The target is a cytidine deaminase from Halocatena, an enzyme of the family that converts cytidine to uridine; the sequence used may be just one domain of it.

Target sequence: MNDSDLIEQAETALASAYVPYSEYRVGAAIETDDGTVFTGCNIETANYSNSLHAEEIAVGTAVAAGHRAFTRLAVVSSARDGVTPCGMCRQTLAEFCNEELRILCAVEEDIEEYTLGTLLPAAISRDTLENA

The starting design was a minibinder of 87 residues: GREAIYRLAQKYAYELGYFTPNQLFSFMESVAERYPEEEFDRKIERLMRLLKEVGPNITVLEMLEILREVFPDQSEDFIKALAYQMQ

Structure prediction before any mutation:
């Protein structure tokens, strides 16, 4: 599966998003080390802090199916604005993934690529934070 | 730089008590791309004061209203993306 195919799986998933308050739909697709793909979409609740993110549902579904190792994550919003995973989701991903996890974010017809290590500042060493 | 933004996220996560540093950092990076440093600092300070006033039971609609007030020059799509990233 190429990167564009994973993005399309994430986009298909966002159609199911439950977003009555913001109307901002997000879909995610995560690929396991054996090539299996799991998807998720965001689920808003009226309380801001209880909402569930597409990325967490995708990784949670994969973990519940017995997977622990992942190679790529794709994230697509309805605006195709290059949205990156939220900080909570970055922290959840770090529980199962190393800093080399590739993260693909759709911006219009293009893909912006990051690694988990570049998005999660906890991977910036203690030396960097202590000496600033 | 990113280190300074992360330390600011740690400070405010501690002061608010209901966000983690990583939650605040992810949105702060997006905001930092849109504003020069002095304006970024003012907007973040204002946002944190408003969030402290509303408290941990803030709704999605209240968050969107606060973000619109603090970032009135930004598009609705940007506001919604910020609300998503800060969760």
């Amino acid at each position: 599966m190429n990167d564009s195919d994973l993005i399309e799986q994430a986009e298909t998933a966002l159609a199911s998003a439950y977003v009555p308050y913001s109307e901002y739909r997000v879909g995610a697709a995560i690929e396991t080390d054996d090539g299996t793909v799991f998807t998720g979409c965001n689920i808003e609740t009226a309380n801001y802090s209880n909402s569930l993110h597409a990325e967490e549902i995708a990784v949670g579904t994969a973990v519940a199916a017995g997977h622990r190792a992942f190679t790529r994550l794709a994230v697509v919003s309805s605006a195709r604005d290059g949205v990156t995973p939220c900080g909570m989701c970055r922290q959840t991903l770090a529980e199962f993934c190393n800093e080399e996890l590739r993260i693909l974010c759709a911006v219009e017809e293009d893909i912006e690529e990051y690694t988990l290590g570049t998005l999660l500042p906890a991977a910036i060493s203690r030396d960097t934070l202590e000496n600033a | 730089g990113r280190e300074a933004i992360y330390r600011l996220a740690q400070k405010y996560a501690y002061e608010l008590g209901y966000f983690t540093p990583n939650q605040l950092f992810s949105f702060m990076e997006s905001v930092a791309e849109r504003y020069p440093e002095e304006e970024f600092d003012r907007k973040i300070e204002r946002l944190m004061r408003l969030l402290k006033e509303v408290g941990p039971n803030i709704t999605v609609l209240e968050m969107l209203e606060i973000l619109r007030e603090v970032f009135p020059d930004q598009s609705e799509d940007f506001i919604k993306a910020l609300a998503y990233q800060m969760q």

The site was a patch of helices and loops on the target, including Tyr21 to Val26, Asn42 to Glu56, Val83 to Gln91 and Thr118 to Ile124. The binder faced it mainly with its second, fourth and fifth helices, the loop before the fourth, and its C-terminus. Every structure and outcome here is a computed prediction, and none was measured in an assay.

The first variant combined Ser26Val, in the binder's second helix, with Gln87Arg at its C-terminus. It was superior to the start by the score and became the best design so far. Ser26 had hydrogen-bonded to the backbone of target Gly87, whereas valine packed against Gly87 and Arg90. Gln87 had lain against target Tyr48 and His53, hydrogen-bonding to both and to Ser51. Arginine stayed in that neighbourhood but also reached target Met88 and formed a salt bridge with Glu56. Pairing a long, positive side chain with that carboxylate is a plausible source of the gain, though the two edits were not separated.

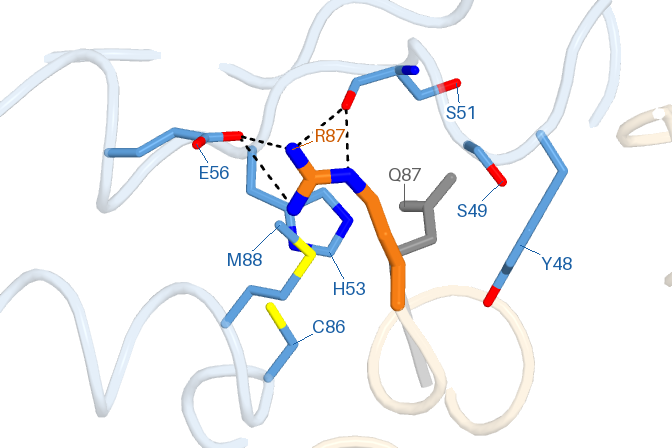
Gln87Arg near target Tyr48, His53, Glu56 and Met88, with the old side chain in gray, the new one in orange and the target's residues in blue. These views use one predicted model apiece and draw its polar contacts as dashes; only those that persist from model to model count as bonds in the text.

Asp77His and Ala81Ser, both in the fifth helix, left the design about level by the score and were not kept. Histidine rested on target Ala79, as aspartate had. Serine packed against target Tyr24, which alanine had only grazed. A few contacts appeared at binder Tyr84 and Gln85, but brought no evident benefit.

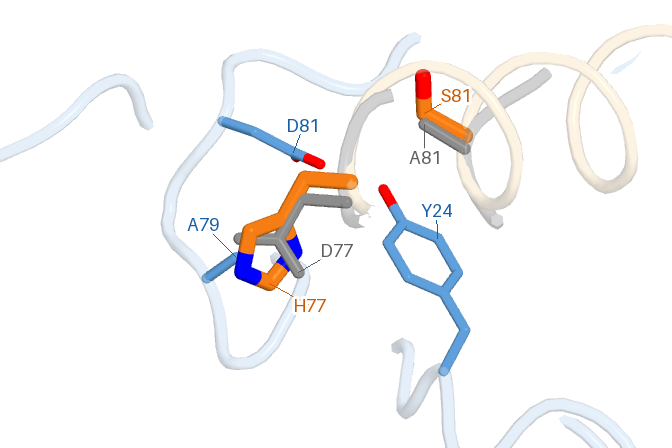
Asp77His and Ala81Ser with target Tyr24, Ala79 and Asp81.

With Val26Thr in the second helix and Arg46Glu in the third, the design was more likely to bind, by the model, and both edits were carried forward. Threonine has roughly the shape of valine, with a hydroxyl replacing one methyl. It kept the packing on target Gly87 and Arg90 and added Cys86. Binder Asn22 gained a hydrogen bond to the backbone of target Gly87, while binder Arg87 gained one to His53 and also touched Cys86. Neither residue at position 46 had a lasting contact with the target. Threonine may suit this partly polar surface, but an indirect effect of the charge reversal cannot be excluded.

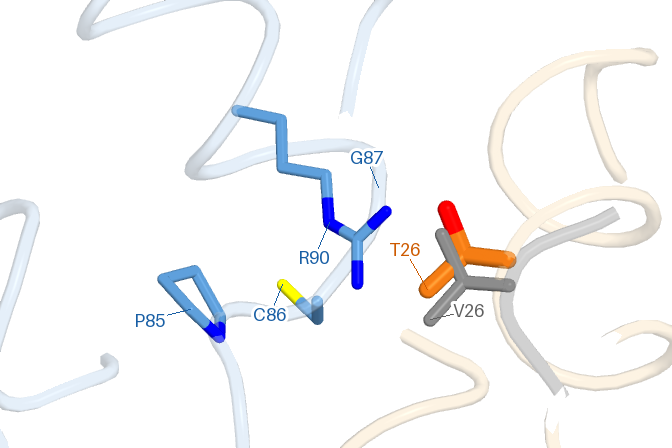
Val26Thr beside target Cys86, Gly87 and Arg90.

The pair Asp77Tyr and Tyr84Met, in the fifth helix, was far inferior by the score and was dropped. Asp77 had only brushed the target. Binder Tyr84, however, had sat among target Tyr24, Val26, Asn42, His53 and Glu55, hydrogen-bonding to Glu55 and to the backbone of Ala54. The model could not place the variant with confidence, so there were no new contacts to read. Methionine has neither a ring nor a hydroxyl, which makes it the likelier cause, though the edits came together.

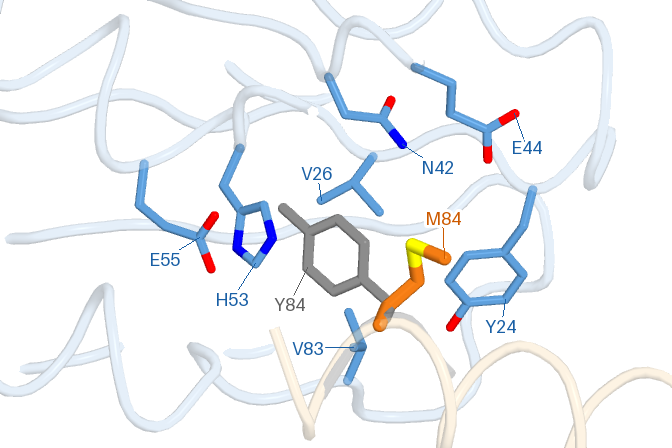
Tyr84Met with target Tyr24, Val26, Asn42, His53 and Glu55.

Ile58Val, in the loop before the fourth helix, was tried with Arg87Ile. By the model this variant was much less likely to bind, and it was discarded. Valine preserved both the packing and the backbone hydrogen bond that Ile58 had made with target Tyr48. Isoleucine at the C-terminus still touched target Tyr48 and His53, but lost the Glu56 salt bridge, the hydrogen bonds to Ser51 and His53, and the packing on Cys86 and Met88. The contacts therefore pointed to position 87, where a short hydrocarbon could not serve the polar partners.

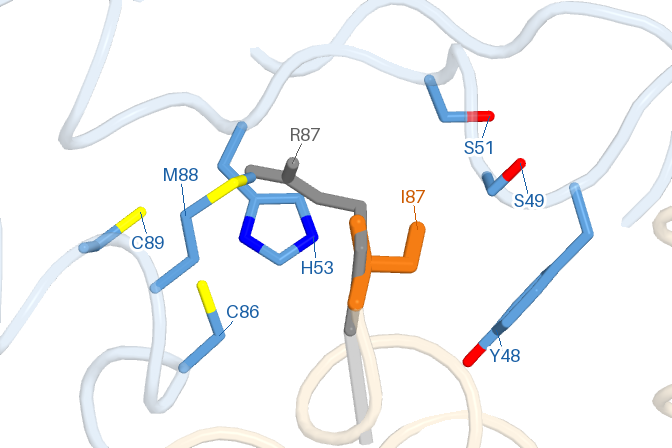
Arg87Ile among target Tyr48, Ser51, His53, Cys86 and Met88.

Tyr6Leu in the first helix and Phe25Tyr in the second made a variant that was inferior by the score, and neither was retained. Both original rings had packed on target Ile124. Their replacements did too, and both added Pro121, with leucine also reaching Ala123. Touching more residues did not mean a better fit, and the contacts did not explain the decline.

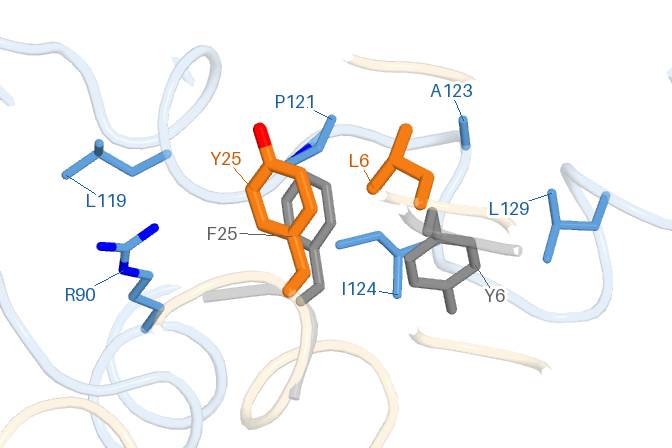
Tyr6Leu and Phe25Tyr near target Pro121, Ala123 and Ile124.

On its own, Tyr84Leu made the design much less likely to bind, by the model, and was rejected. Leucine kept the fifth helix in touch with target Tyr24, Val26 and His53, but no longer met Asn42 or Glu55 and could not hydrogen-bond to Glu55 or the Ala54 backbone. Binder Asn22, Gln85 and Arg87 lost contacts as well. Hydrophobic packing alone was apparently not enough in a pocket that also presents polar groups.

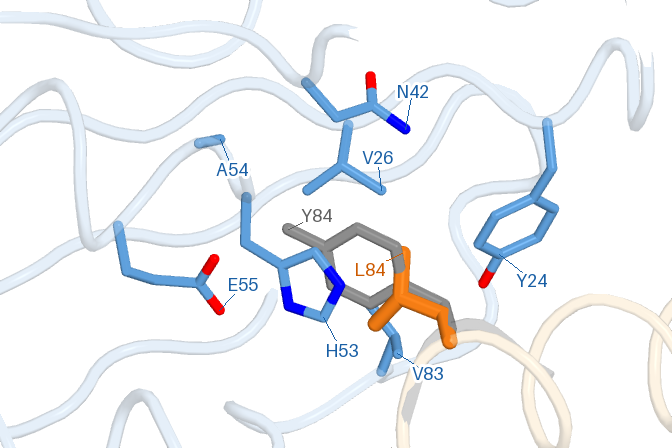
Tyr84Leu with target Tyr24, Val26, His53, Ala54 and Glu55.

Arg7His in the first helix, together with Leu61Tyr in the fourth, was about as likely to bind, by the model, and the best design so far stood. Neither residue at position 7 engaged the target steadily. Tyrosine at 61 lay against target Tyr21 just as leucine had, suggesting that this spot accepts either an aliphatic or an aromatic partner.

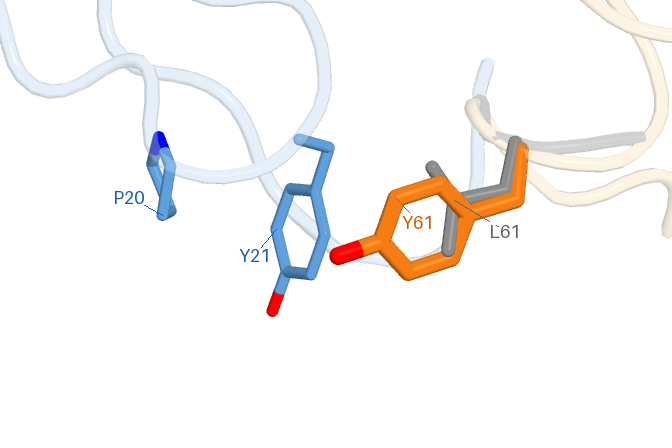
Leu61Tyr beside target Pro20 and Tyr21.

The single edit Arg87Tyr was far inferior by the score and was set aside. The C-terminal ring found plenty to touch, packing on target Tyr48, Ser51, Leu52 and His53 and hydrogen-bonding to Asn42. But it gave up the Glu56 salt bridge, the hydrogen bonds to Ser51 and His53, and the contacts with Cys86 and Met88. Size and a polar tip seemingly could not replace arginine's charge and flexible reach.

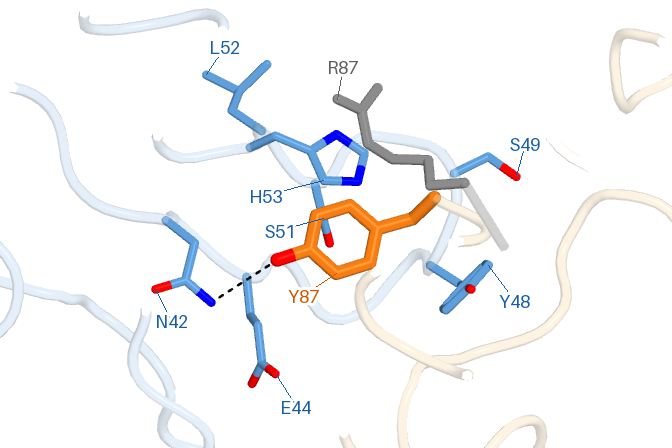
Arg87Tyr among target Asn42, Tyr48, Ser51, Leu52 and His53.

Asn57Ala, in the loop before the fourth helix, came with Tyr84Glu. The result was much less likely to bind, by the model, and was not pursued. Asn57 had made only glancing contact with target Asn47, while Tyr84 had filled its pocket. No reliable binding position emerged for the variant. Glutamate would remove the ring and could bring a negative charge close to target Glu55, a reasonable explanation that this pair of edits could not prove.

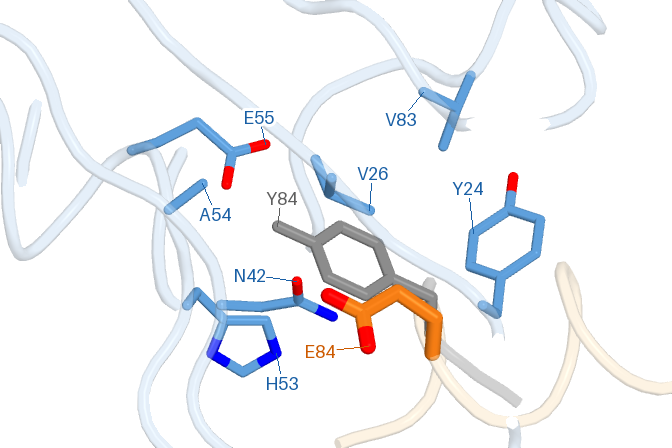
Tyr84Glu with target Tyr24, Asn42, His53 and Glu55.

Combining Asn57Asp with Arg87Gln, a return to the original C-terminal residue, gave a variant inferior by the score, so arginine stayed. Aspartate lost even the slight touch on target Asn47. Glutamine hydrogen-bonded to target Tyr48, Ser51 and His53, but lacked the Glu56 salt bridge and the packing on Cys86 and Met88. The decline was smaller than with isoleucine or tyrosine, perhaps because glutamine still satisfied Ser51 and His53, although the edit at 57 blurred the comparison.

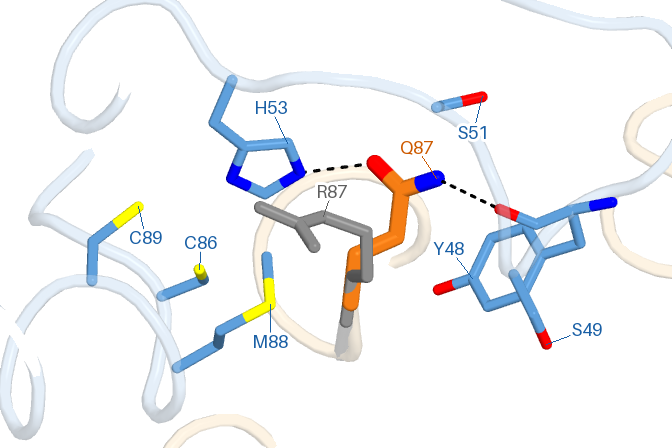
Arg87Gln near target Tyr48, Ser51, His53 and Met88.

Arg7Met was roughly equal to the best design so far by the score and was not adopted. Methionine gave the first helix a contact with target Leu129, where arginine had no steady partner, while binder Asn22 stopped packing on target Gly87. A hydrophobic contact at the rim evidently brought no net gain.

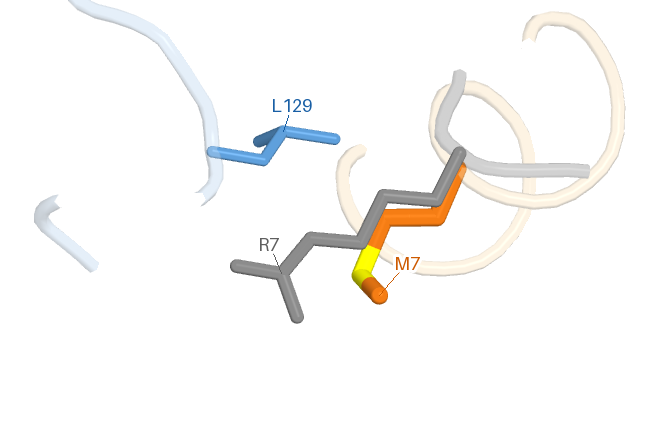
Arg7Met beside target Leu129.

By the model, Tyr84Trp was much less likely to bind, and tyrosine was retained. The larger ring still touched target Tyr24, Asn42 and His53, but it lay differently, packing on Glu44 and Ser51 and hydrogen-bonding to Ser22. It abandoned Val26 and both hydrogen-bond partners, Ala54 and Glu55. As with leucine, the loss of those partners suggested that the pocket needs a hydroxyl held at the right depth, which aromatic bulk cannot supply.

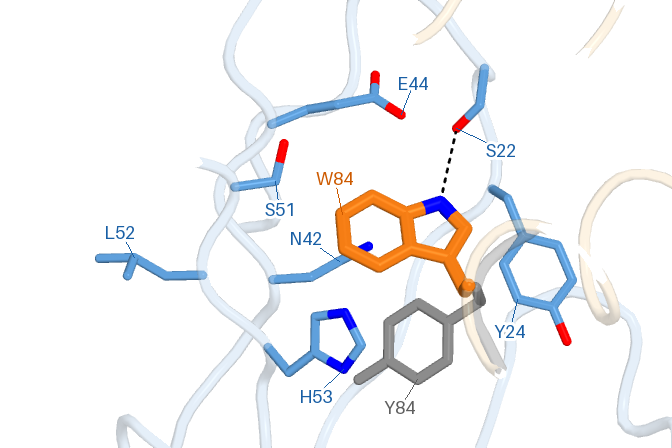
Tyr84Trp among target Ser22, Tyr24, Glu44, Ser51 and His53.

Ile58Met proved superior by the score and became the best design so far. Like isoleucine, methionine packed on target Tyr48 and held it through a backbone hydrogen bond. The only addition was elsewhere, a main-chain hydrogen bond between binder Arg87 and target Met88. An unbranched, flexible side chain may settle better against the ring, but the contacts at this loop position did not themselves account for the gain.

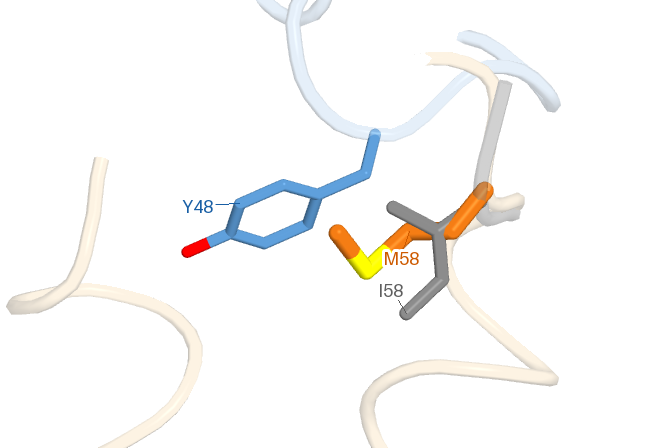
Ile58Met beside target Tyr48.

Lys80Arg, in the fifth helix, was paired with Arg87Ile; the variant was far inferior by the score and was dropped. Arginine at 80 did what lysine had done, hydrogen-bonding to the backbone of target Ser22 and lying against Tyr24. Isoleucine at 87 kept some packing and the main-chain bond to target Met88, but lost the Glu56 salt bridge and the hydrogen bonds to Tyr48, Ser51 and His53. A large decline with a different accompanying edit strengthened the case against isoleucine here.

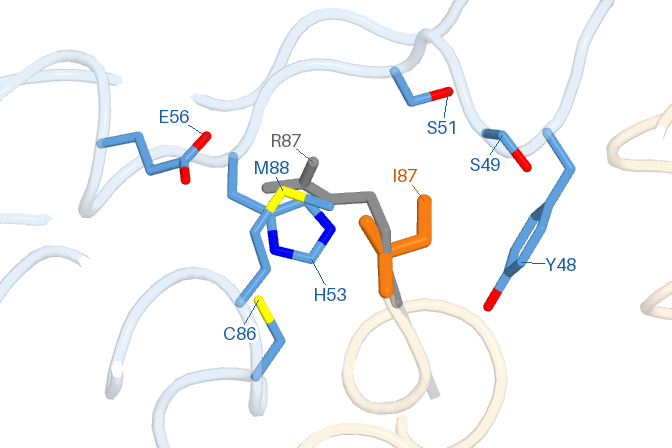
Arg87Ile with target Tyr48, Ser51, His53, Glu56 and Met88.

Val60Met, in the fourth helix, left the design no more or less likely to bind, by the model, and was not carried forward. Methionine kept valine's packing on target Tyr21 and Tyr48 and its backbone hydrogen bond to Ala46. It also reached Glu44, while binder Thr59 lost touch with target Ala46. There seemed to be room for a longer side chain, but no reward for one.

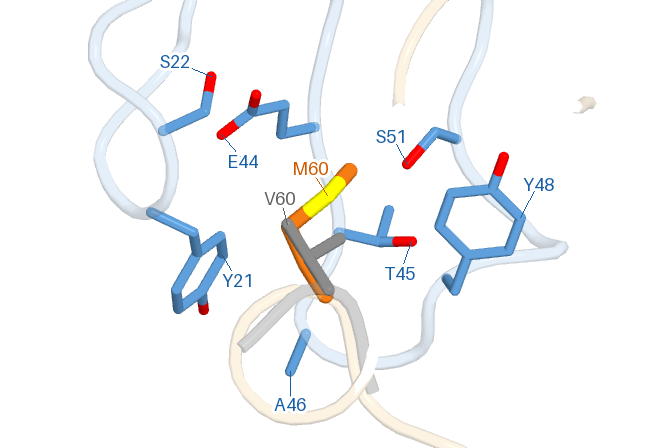
Val60Met among target Tyr21, Glu44, Ala46 and Tyr48.

The overall best was the variant that introduced Ile58Met, differing from the start by Ser26Thr, Arg46Glu, Ile58Met and Gln87Arg. It was far superior to the start by the score, and its interface was predicted with confidence.

Final sequence: GREAIYRLAQKYAYELGYFTPNQLFTFMESVAERYPEEEFDRKIEELMRLLKEVGPNMTVLEMLEILREVFPDQSEDFIKALAYQMR

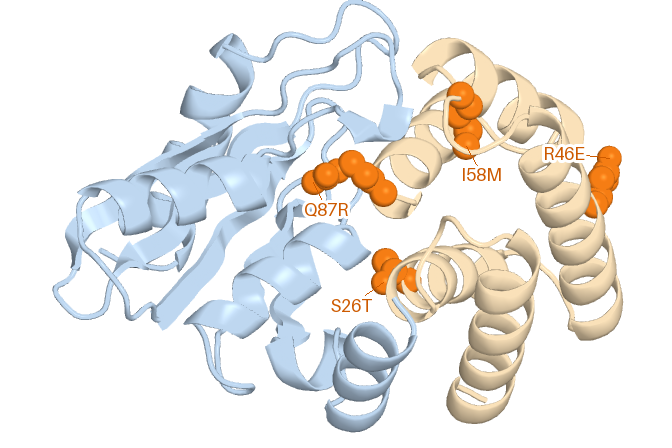
The whole final complex, with the target in pale blue, the binder in pale orange and the side chains that differ from the start as orange spheres.

For this target, the predictions favored two anchors near the binder's C-terminus. Position 84 called for tyrosine, its ring against target Tyr24, Val26 and His53 and its hydroxyl available to Glu55 and the Ala54 backbone. Position 87 called for arginine, long enough to pack on target Tyr48 and Met88 and charged to pair with Glu56. Around these, the model favored hydrophobic cover for target Tyr48 and Tyr21, with methionine at 58, valine or methionine at 60, and leucine or tyrosine at 61. Threonine at 26 suited the surface around target Gly87, though it was only tested alongside Glu46, and Tyr6 and Phe25 were best left together on target Ile124. The predictions argued against leucine or tryptophan at 84 and tyrosine at 87, and, from paired edits, against methionine or glutamate at 84 and isoleucine or glutamine at 87. They gave no reason to chase extra contacts at the rim, and consistently favored preserving the polar interactions of the two anchors.